User: A phenylalanine on a loop marks the site I'm studying on probable endoribonuclease MazF from Mycolicibacterium smegmatis. How does this 84-residue minibinder sit there?

Target: MRRGDIYTAAARGAYTGKPRPVLIIQDDRFDATASVTVVPFTTSDTDAPLLRIRIEPTPATGLSTVSSLMIDKVTTVPRSSLTHRVGRLAETDMVRTDRALLVFLGIAG

Starting binder: GKRERWRRRLLANYRLYRAQAAAAGATDEELEALADSFRKILRRGKEQGVEDLDDSQIEGVANFAYGKYLREMERARREAARRQ

Co-folded model of the target and the binder:
């Protein structure tokens, strides 16, 4: 598991629902933590372009359809809920994601 | 209220990361850079309405900020070593 990997995350704790892809954004130095910092993907059509990053499906990402990273849903999940790796995000899209998070959090200035 | 909870939770995470950075030998300048990043996040939370984030999201925000700090410090140290 490395920063930039895309995993399937199982339903968390009190939640019920379908597994969904998540992007690992946690620094690789946190390899023994019980929680992992992620940004979830959605396939829902929304009007929130400043908080969504559109990612095209490619063999490298393992995504089957156009998906968006939900920047405002950055969170932690239990490490045990990350079931299997489906792919990896391109470095250019990792840069876009980092910048969007920095803007969202006000530390880009 | 929500603002006080956001501040308390974010600051608790910051204190843990500051202690980790100090134990790892961070300089006063490096520790100030970490503090500055978290001050900016606290200010943004007030302005952007991020105060609605739950505890798992607040933990994620703090982890992201600290991870960015670590990568920046490592890069700066590598650049300094190459210029010797």
């Amino acid at each position: 598991m490395r920063r930039g990997d895309i995993y399937t995350a199982a339903a968390r704790g009190a939640y019920t629902g379908k597994p969904r892809p998540v992007l690992i954004i946690q620094d690789d130095r946190f390899d023994a933590t019980a929680s992992v910092t992620v940004v979830p993907f959605t396939t829902s059509d929304t009007d929130a372009p400043l908080l969504r990053i559109r990612i095209e499906p490619t063999p490298a990402t393992g995504l089957s359809t156009v998906s968006s990273l939900m920047i405002d849903k950055v969170t932690t999940v239990p490490r045990s809920s990350l079931t299997h790796r489906v792919g990896r995000l391109a470095e250019t899209d990792m840069v876009r994601t980092d910048r969007a998070l920095l803007v969202f959090l006000g530390i880009a200035g | 209220g929500k603002r006080e909870r956001w501040r308390r939770r974010l600051l608790a995470n910051y204190r843990l990361y500051r202690a980790q950075a100090a134990a790892a030998g961070a300089t006063d300048e490096e520790l100030e850079a970490l503090a500055d990043s978290f001050r900016k996040i606290l200010r943004r939370g007030k302005e952007q309405g991020v105060e609605d984030l739950d505890d798992s999201q607040i933990e994620g925000v703090a982890n992201f900020a600290y991870g960015k700090y670590l990568r920046e410090m490592e890069r700066a140290r590598r650049e300094a070593a190459r210029r010797q």

Reply: Every structure and outcome here is computed rather than measured. That phenylalanine, target F30, meets N63, Y66 and L70 on binder helix 3. Binder F64 nestles among target I25, D98, L101, L102 and L105, while helix 2 covers target L105 through I107.

User: On helix 3, S56 hydrogen-bonds through its backbone to target T76. What is your best estimate: does S56T strengthen, weaken or preserve binding?

Reply: Preserves it, by this prediction, so the start remains the running best. Threonine keeps the backbone pairing and bonds to target T75, but binder Q57 loses its bonds to target D72 and V74, perhaps cancelling the gain.

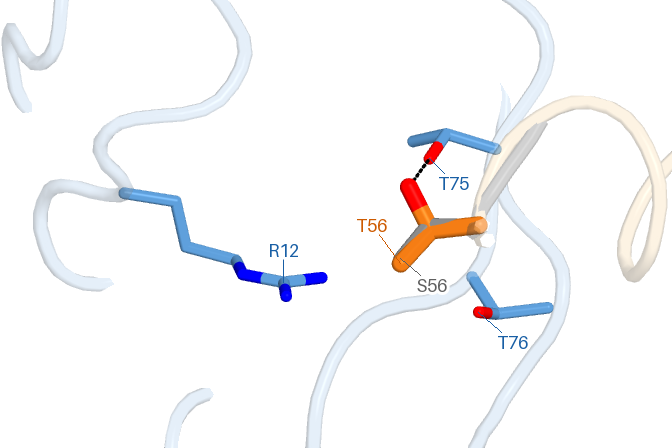
S56T beside target R12, T75 and T76, with the old side chain gray, the new one orange and target residues blue. Each close-up shows one of several predicted models, with close polar atoms joined by dashes; the text goes by what most predictions agree on, which may be fewer bonds.

User: S37 on helix 2 grazes target I107, and loop residue L53 grazes target D72. Is the S37I, L53Y mutant a better binder than the running best?

Reply: Yes, it's predicted to be slightly better, and both mutations carry forward. I37 rests against target I107, while Y53 bonds to the target's D72 backbone and meets F104. Together these probably outweigh binder Q57 losing its hold on target D72, V74 and T75.

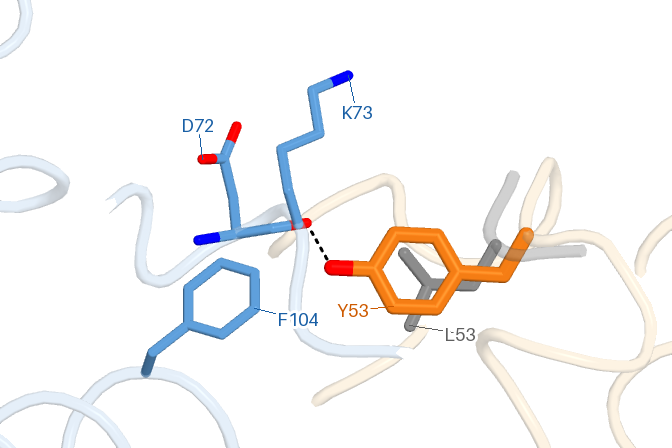
L53Y beside target D72, K73 and F104.

User: K40 on helix 2 touches target I107. On helix 3, N63 touches target F30 and hydrogen-bonds to T37, and R71 forms a salt bridge with target D27 near R3. Briefly, how do K40N, N63I and R71Q change binding?

Reply: They erode predicted binding and are dropped. N40 no longer reaches target I107, I63 meets target Q26 and F30 without bonding to T37, and Q71 holds target D27 with only a hydrogen bond. Any of these losses could be responsible.

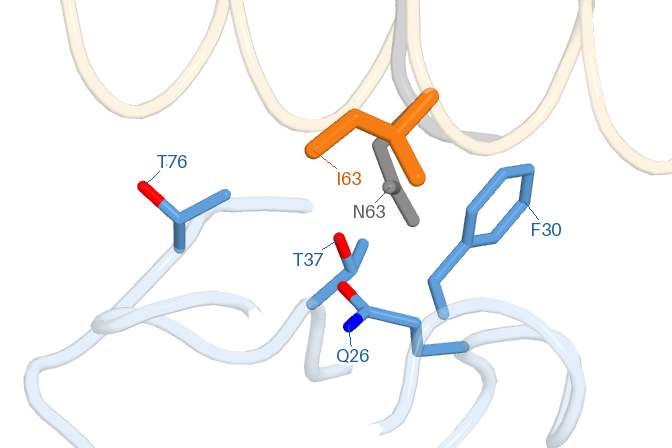
N63I beside target Q26, F30, T37 and T76.

User: R44 on helix 2 lies against target L105 and G106, and Y53 contacts target D72 and F104. Do R44Q and Y53K leave affinity intact?

Reply: Yes, predicted affinity is intact, and the running best stands. Both replacements reproduce the old contacts, suggesting that these need neither arginine's charge nor tyrosine's ring.

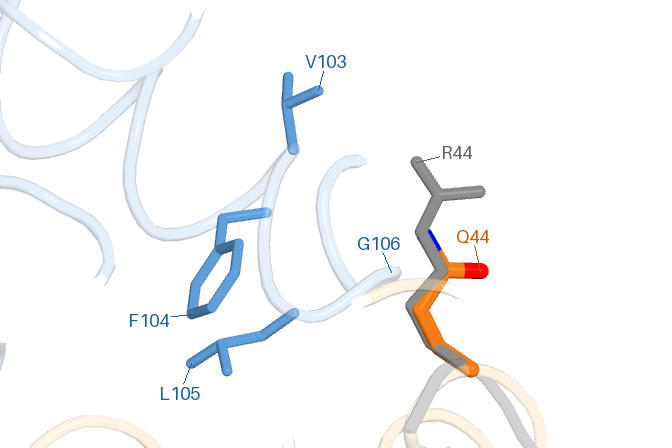
R44Q beside target V103, F104, L105 and G106.

User: I41 on helix 2 touches target I107, and R71 pairs with target D27. Evaluate I41V with R71W: better binder, worse binder, or equivalent?

Reply: Equivalent, as modelled, so neither is kept. V41 still reaches target I107. W71 lies against target R3 and D98 and hydrogen-bonds to D27. Added packing and relief of repulsion from R3 may offset the lost salt bridge.

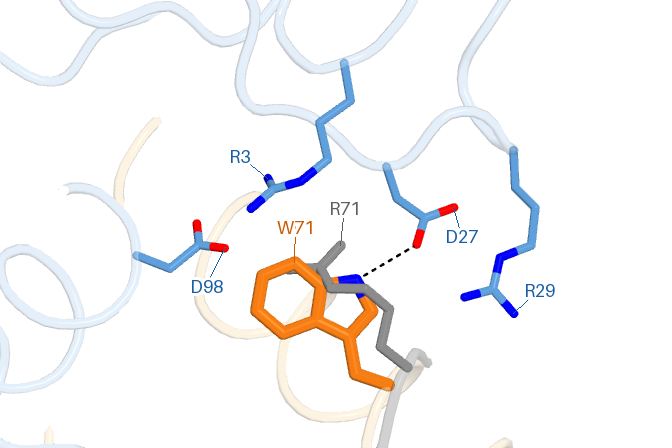
R71W beside target R3, D27, R29 and D98.

User: On helix 3, S56 pairs with target T76, Q57 skims target D72 through T75, and G60 just brushes target T37 and V74 through T76. Would you estimate that S56Q, Q57S and G60Q strengthen, weaken or preserve binding?

Reply: Weaken it greatly, by this prediction, so all are discarded. The mutant cannot be placed reliably on the target, leaving its contacts unknown. Glutamine may not fit where glycine allowed a close approach, but that mutation isn't isolated.

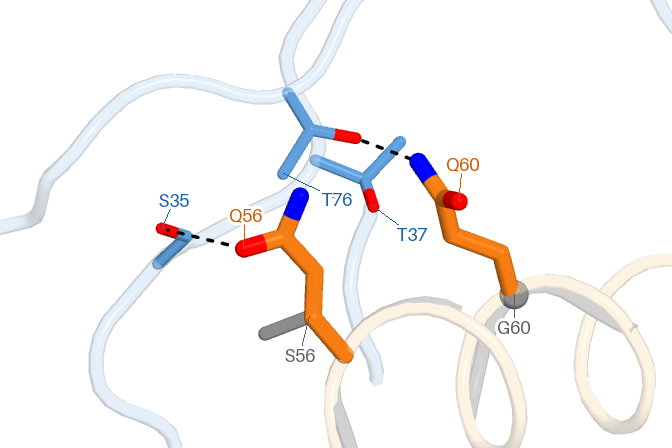
S56Q and G60Q near target S35, T37 and T76, with the old binder laid onto the new pose.

User: R44 rests against target L105 and G106. Is the R44K version a better binder than the running best?

Reply: No, they're predicted to be on par, and arginine stays. Lysine touches the same residues, probably because it offers a similarly long, flexible chain.

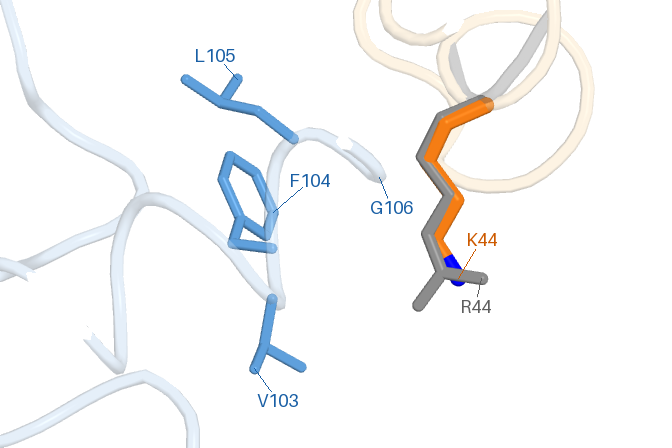
R44K beside target V103, F104, L105 and G106.

User: Q48 on helix 2 hardly reaches target F104, S56 bonds to target T75 and T76, and N63 contacts target F30 and T37. How do Q48R, S56N and N63Q change binding?

Reply: They boost predicted binding, giving a new running best. R48 leans on target F104 and bonds to the V103 and F104 backbones. N56 keeps the pairing with target T76, and Q63 the bond to target T37. Arginine plausibly suits the free carbonyls at the end of the target helix, though the gain belongs to the set.

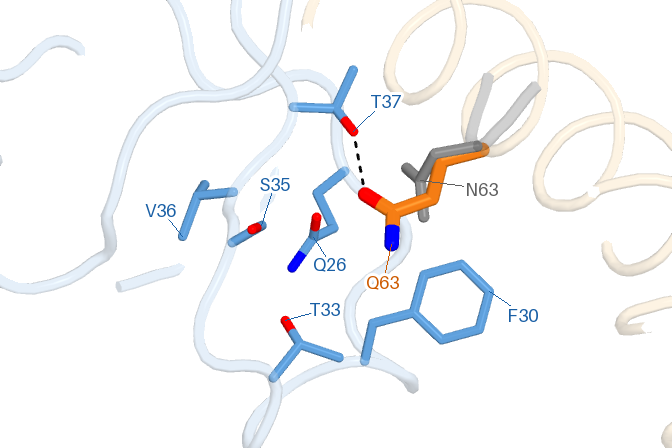
N63Q beside target Q26, F30, T33 and T37.

User: W6 on helix 1 has no lasting target contact, and Q63 bonds to target T37. Do W6F and Q63N leave affinity intact?

Reply: Yes, computed affinity is about the same, so neither is adopted. F6 makes no lasting contact either. N63 keeps the bond and regains packing against target F30 and T37, so either amide seems workable.

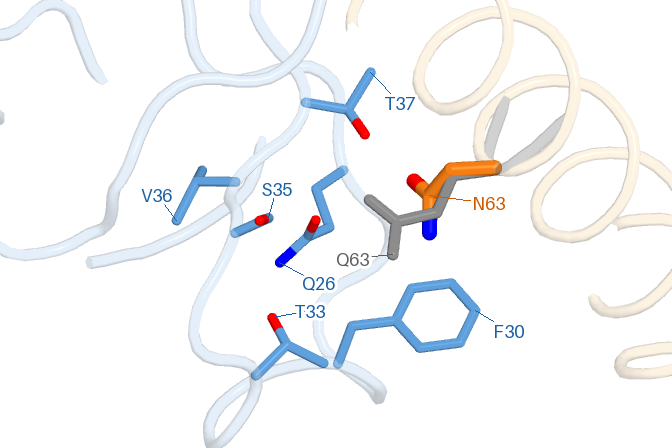
Q63N beside target Q26, F30, T33 and T37.

User: K40 touches target I107, and Y66 on helix 3 touches target F30. Evaluate K40Q with Y66L: better, worse or equivalent?

Reply: A worse binder, as predicted, and the running best stands. Both contacts persist, and Q40 adds a bond to the target's A108 backbone, but binder Q63 loses its bond to target T37. That loss, or removing an aromatic partner from F30, might matter; the contacts don't settle it.

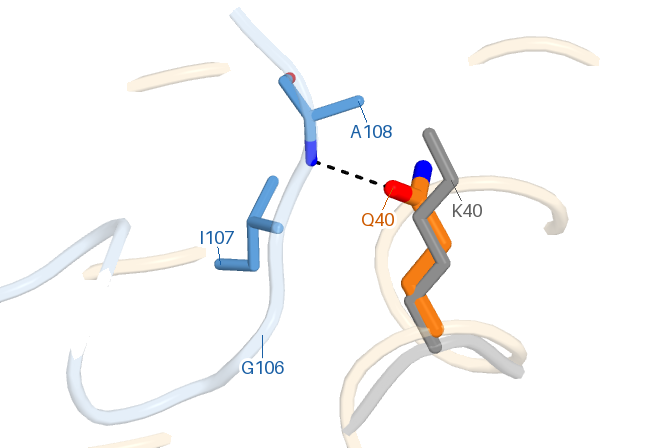
K40Q beside target G106, I107 and A108.

User: Q63 bonds to target T37, and L70 on helix 3 covers target R29 and F30. Do you expect Q63Y and L70W to strengthen, weaken or preserve binding?

Reply: Weaken it, by this prediction, so both are dropped. W70 keeps the same neighbours, while Y63 meets target Q26, F30 and T33 but loses T37. This echoes the mutant containing N63I, suggesting that the T37 bond matters, although tryptophan's bulk could also hurt.

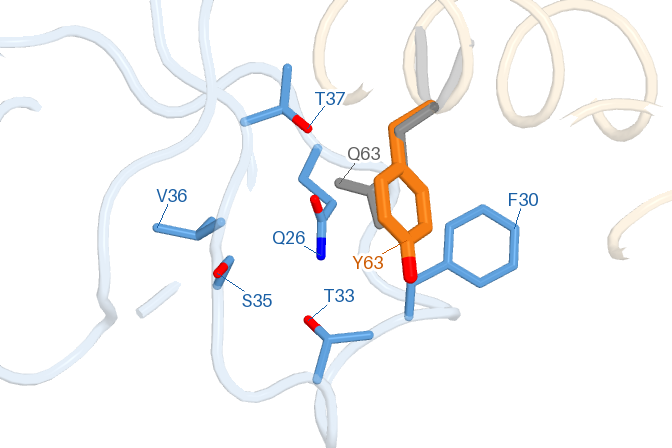
Q63Y beside target Q26, F30, T33 and T37.

User: Q63 still bonds to target T37, and K68 on helix 3 lies along target L102 and I107. Is the Q63N, K68Y mutant better than the running best?

Reply: Yes, it's modelled as a slightly better binder and takes over. N63 again packs against target F30 and T37, Y68 covers target L102 and I107, and binder N56 gains a bond to target T76. Since Q63N made little difference alongside W6F, a ring on this hydrophobic patch is a plausible, though unisolated, cause.

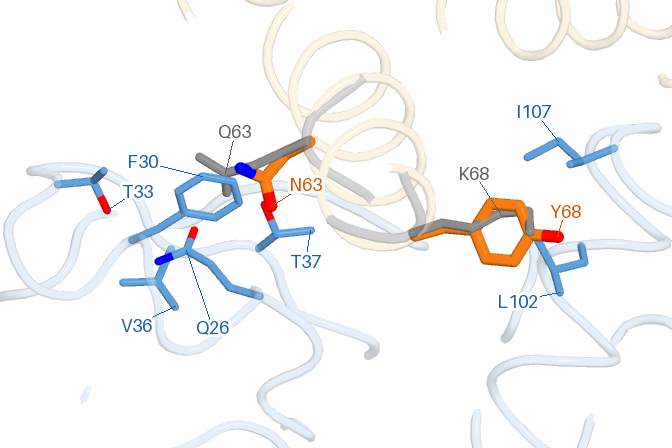
Q63N and K68Y beside target F30, T37, L102 and I107.

User: Loop residue V50 sits against target F104. How does V50L change binding?

Reply: It boosts predicted binding slightly and is kept. Yet L50 only grazes target F104, and binder R44 loses contact with target L105, so the contacts don't explain the gain.

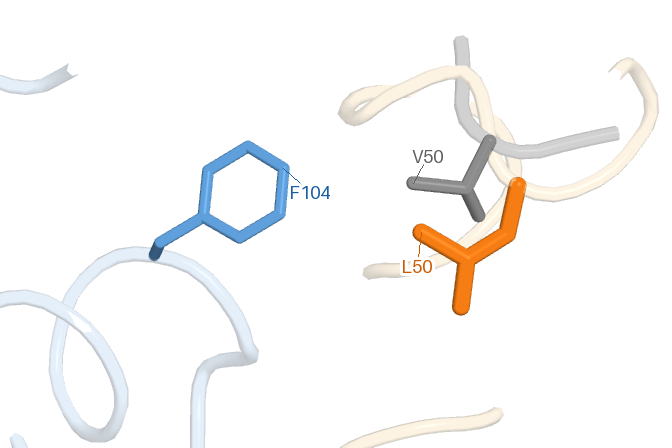
V50L beside target F104.

User: Y53 bonds to the target's D72 backbone, L70 covers target R29 and F30, and R71 touches target R3 and pairs with D27. Do Y53I, L70D and R71Y leave affinity intact?

Reply: No, predicted affinity drops sharply, and none is kept. I53 has no stable contact, and Y71 merely brushes target R29. D70 forms a salt bridge with R29 but gives up target F30 and sits near negatively charged target D27. Repulsion, lost packing and the missing D27 salt bridge probably combine.

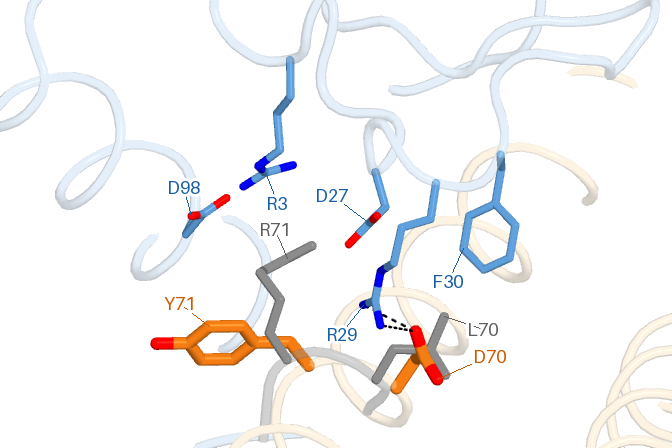
L70D and R71Y beside target R3, D27, R29, F30 and D98.

User: Which design comes out best overall?

Reply: The one carrying S37I, Q48R, V50L, L53Y, S56N and K68Y. It is predicted to bind far better than the start, with a confidently modelled interface.

Its sequence: GKRERWRRRLLANYRLYRAQAAAAGATDEELEALADIFRKILRRGKERGLEDYDDNQIEGVANFAYGYYLREMERARREAARRQ

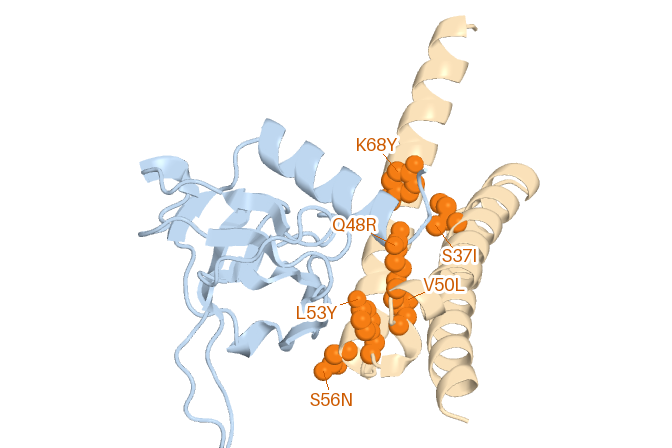
The final complex, with the target pale blue, the binder pale orange and side chains that differ from the start as orange spheres.

User: What does this target want from a binder?

Reply: The predictions favor hydrophobic cover: binder F64 among target I25, L101, L102 and L105, Y66 and L70 around target F30, and I37, I41 and Y68 around target I107. F64 is never varied, so its role is inferred from contacts alone.

They also favor polar anchors: backbone pairing from binder position 56 to target T76, an amide at 63 for target T37, arginine at 48 for the target's F104 backbone, and hydrogen-bond donors at 53 and 71 for target D72 and D27. Binder position 44 tolerates glutamine or lysine, and 50 slightly prefers leucine to valine.

The cautions come from combined mutations, so they are tentative. The predictions disfavor crowding the close approach at binder G60, losing the amide at 63, replacing K40 or Y66 with shorter side chains, and putting negative charge at 70 beside target D27.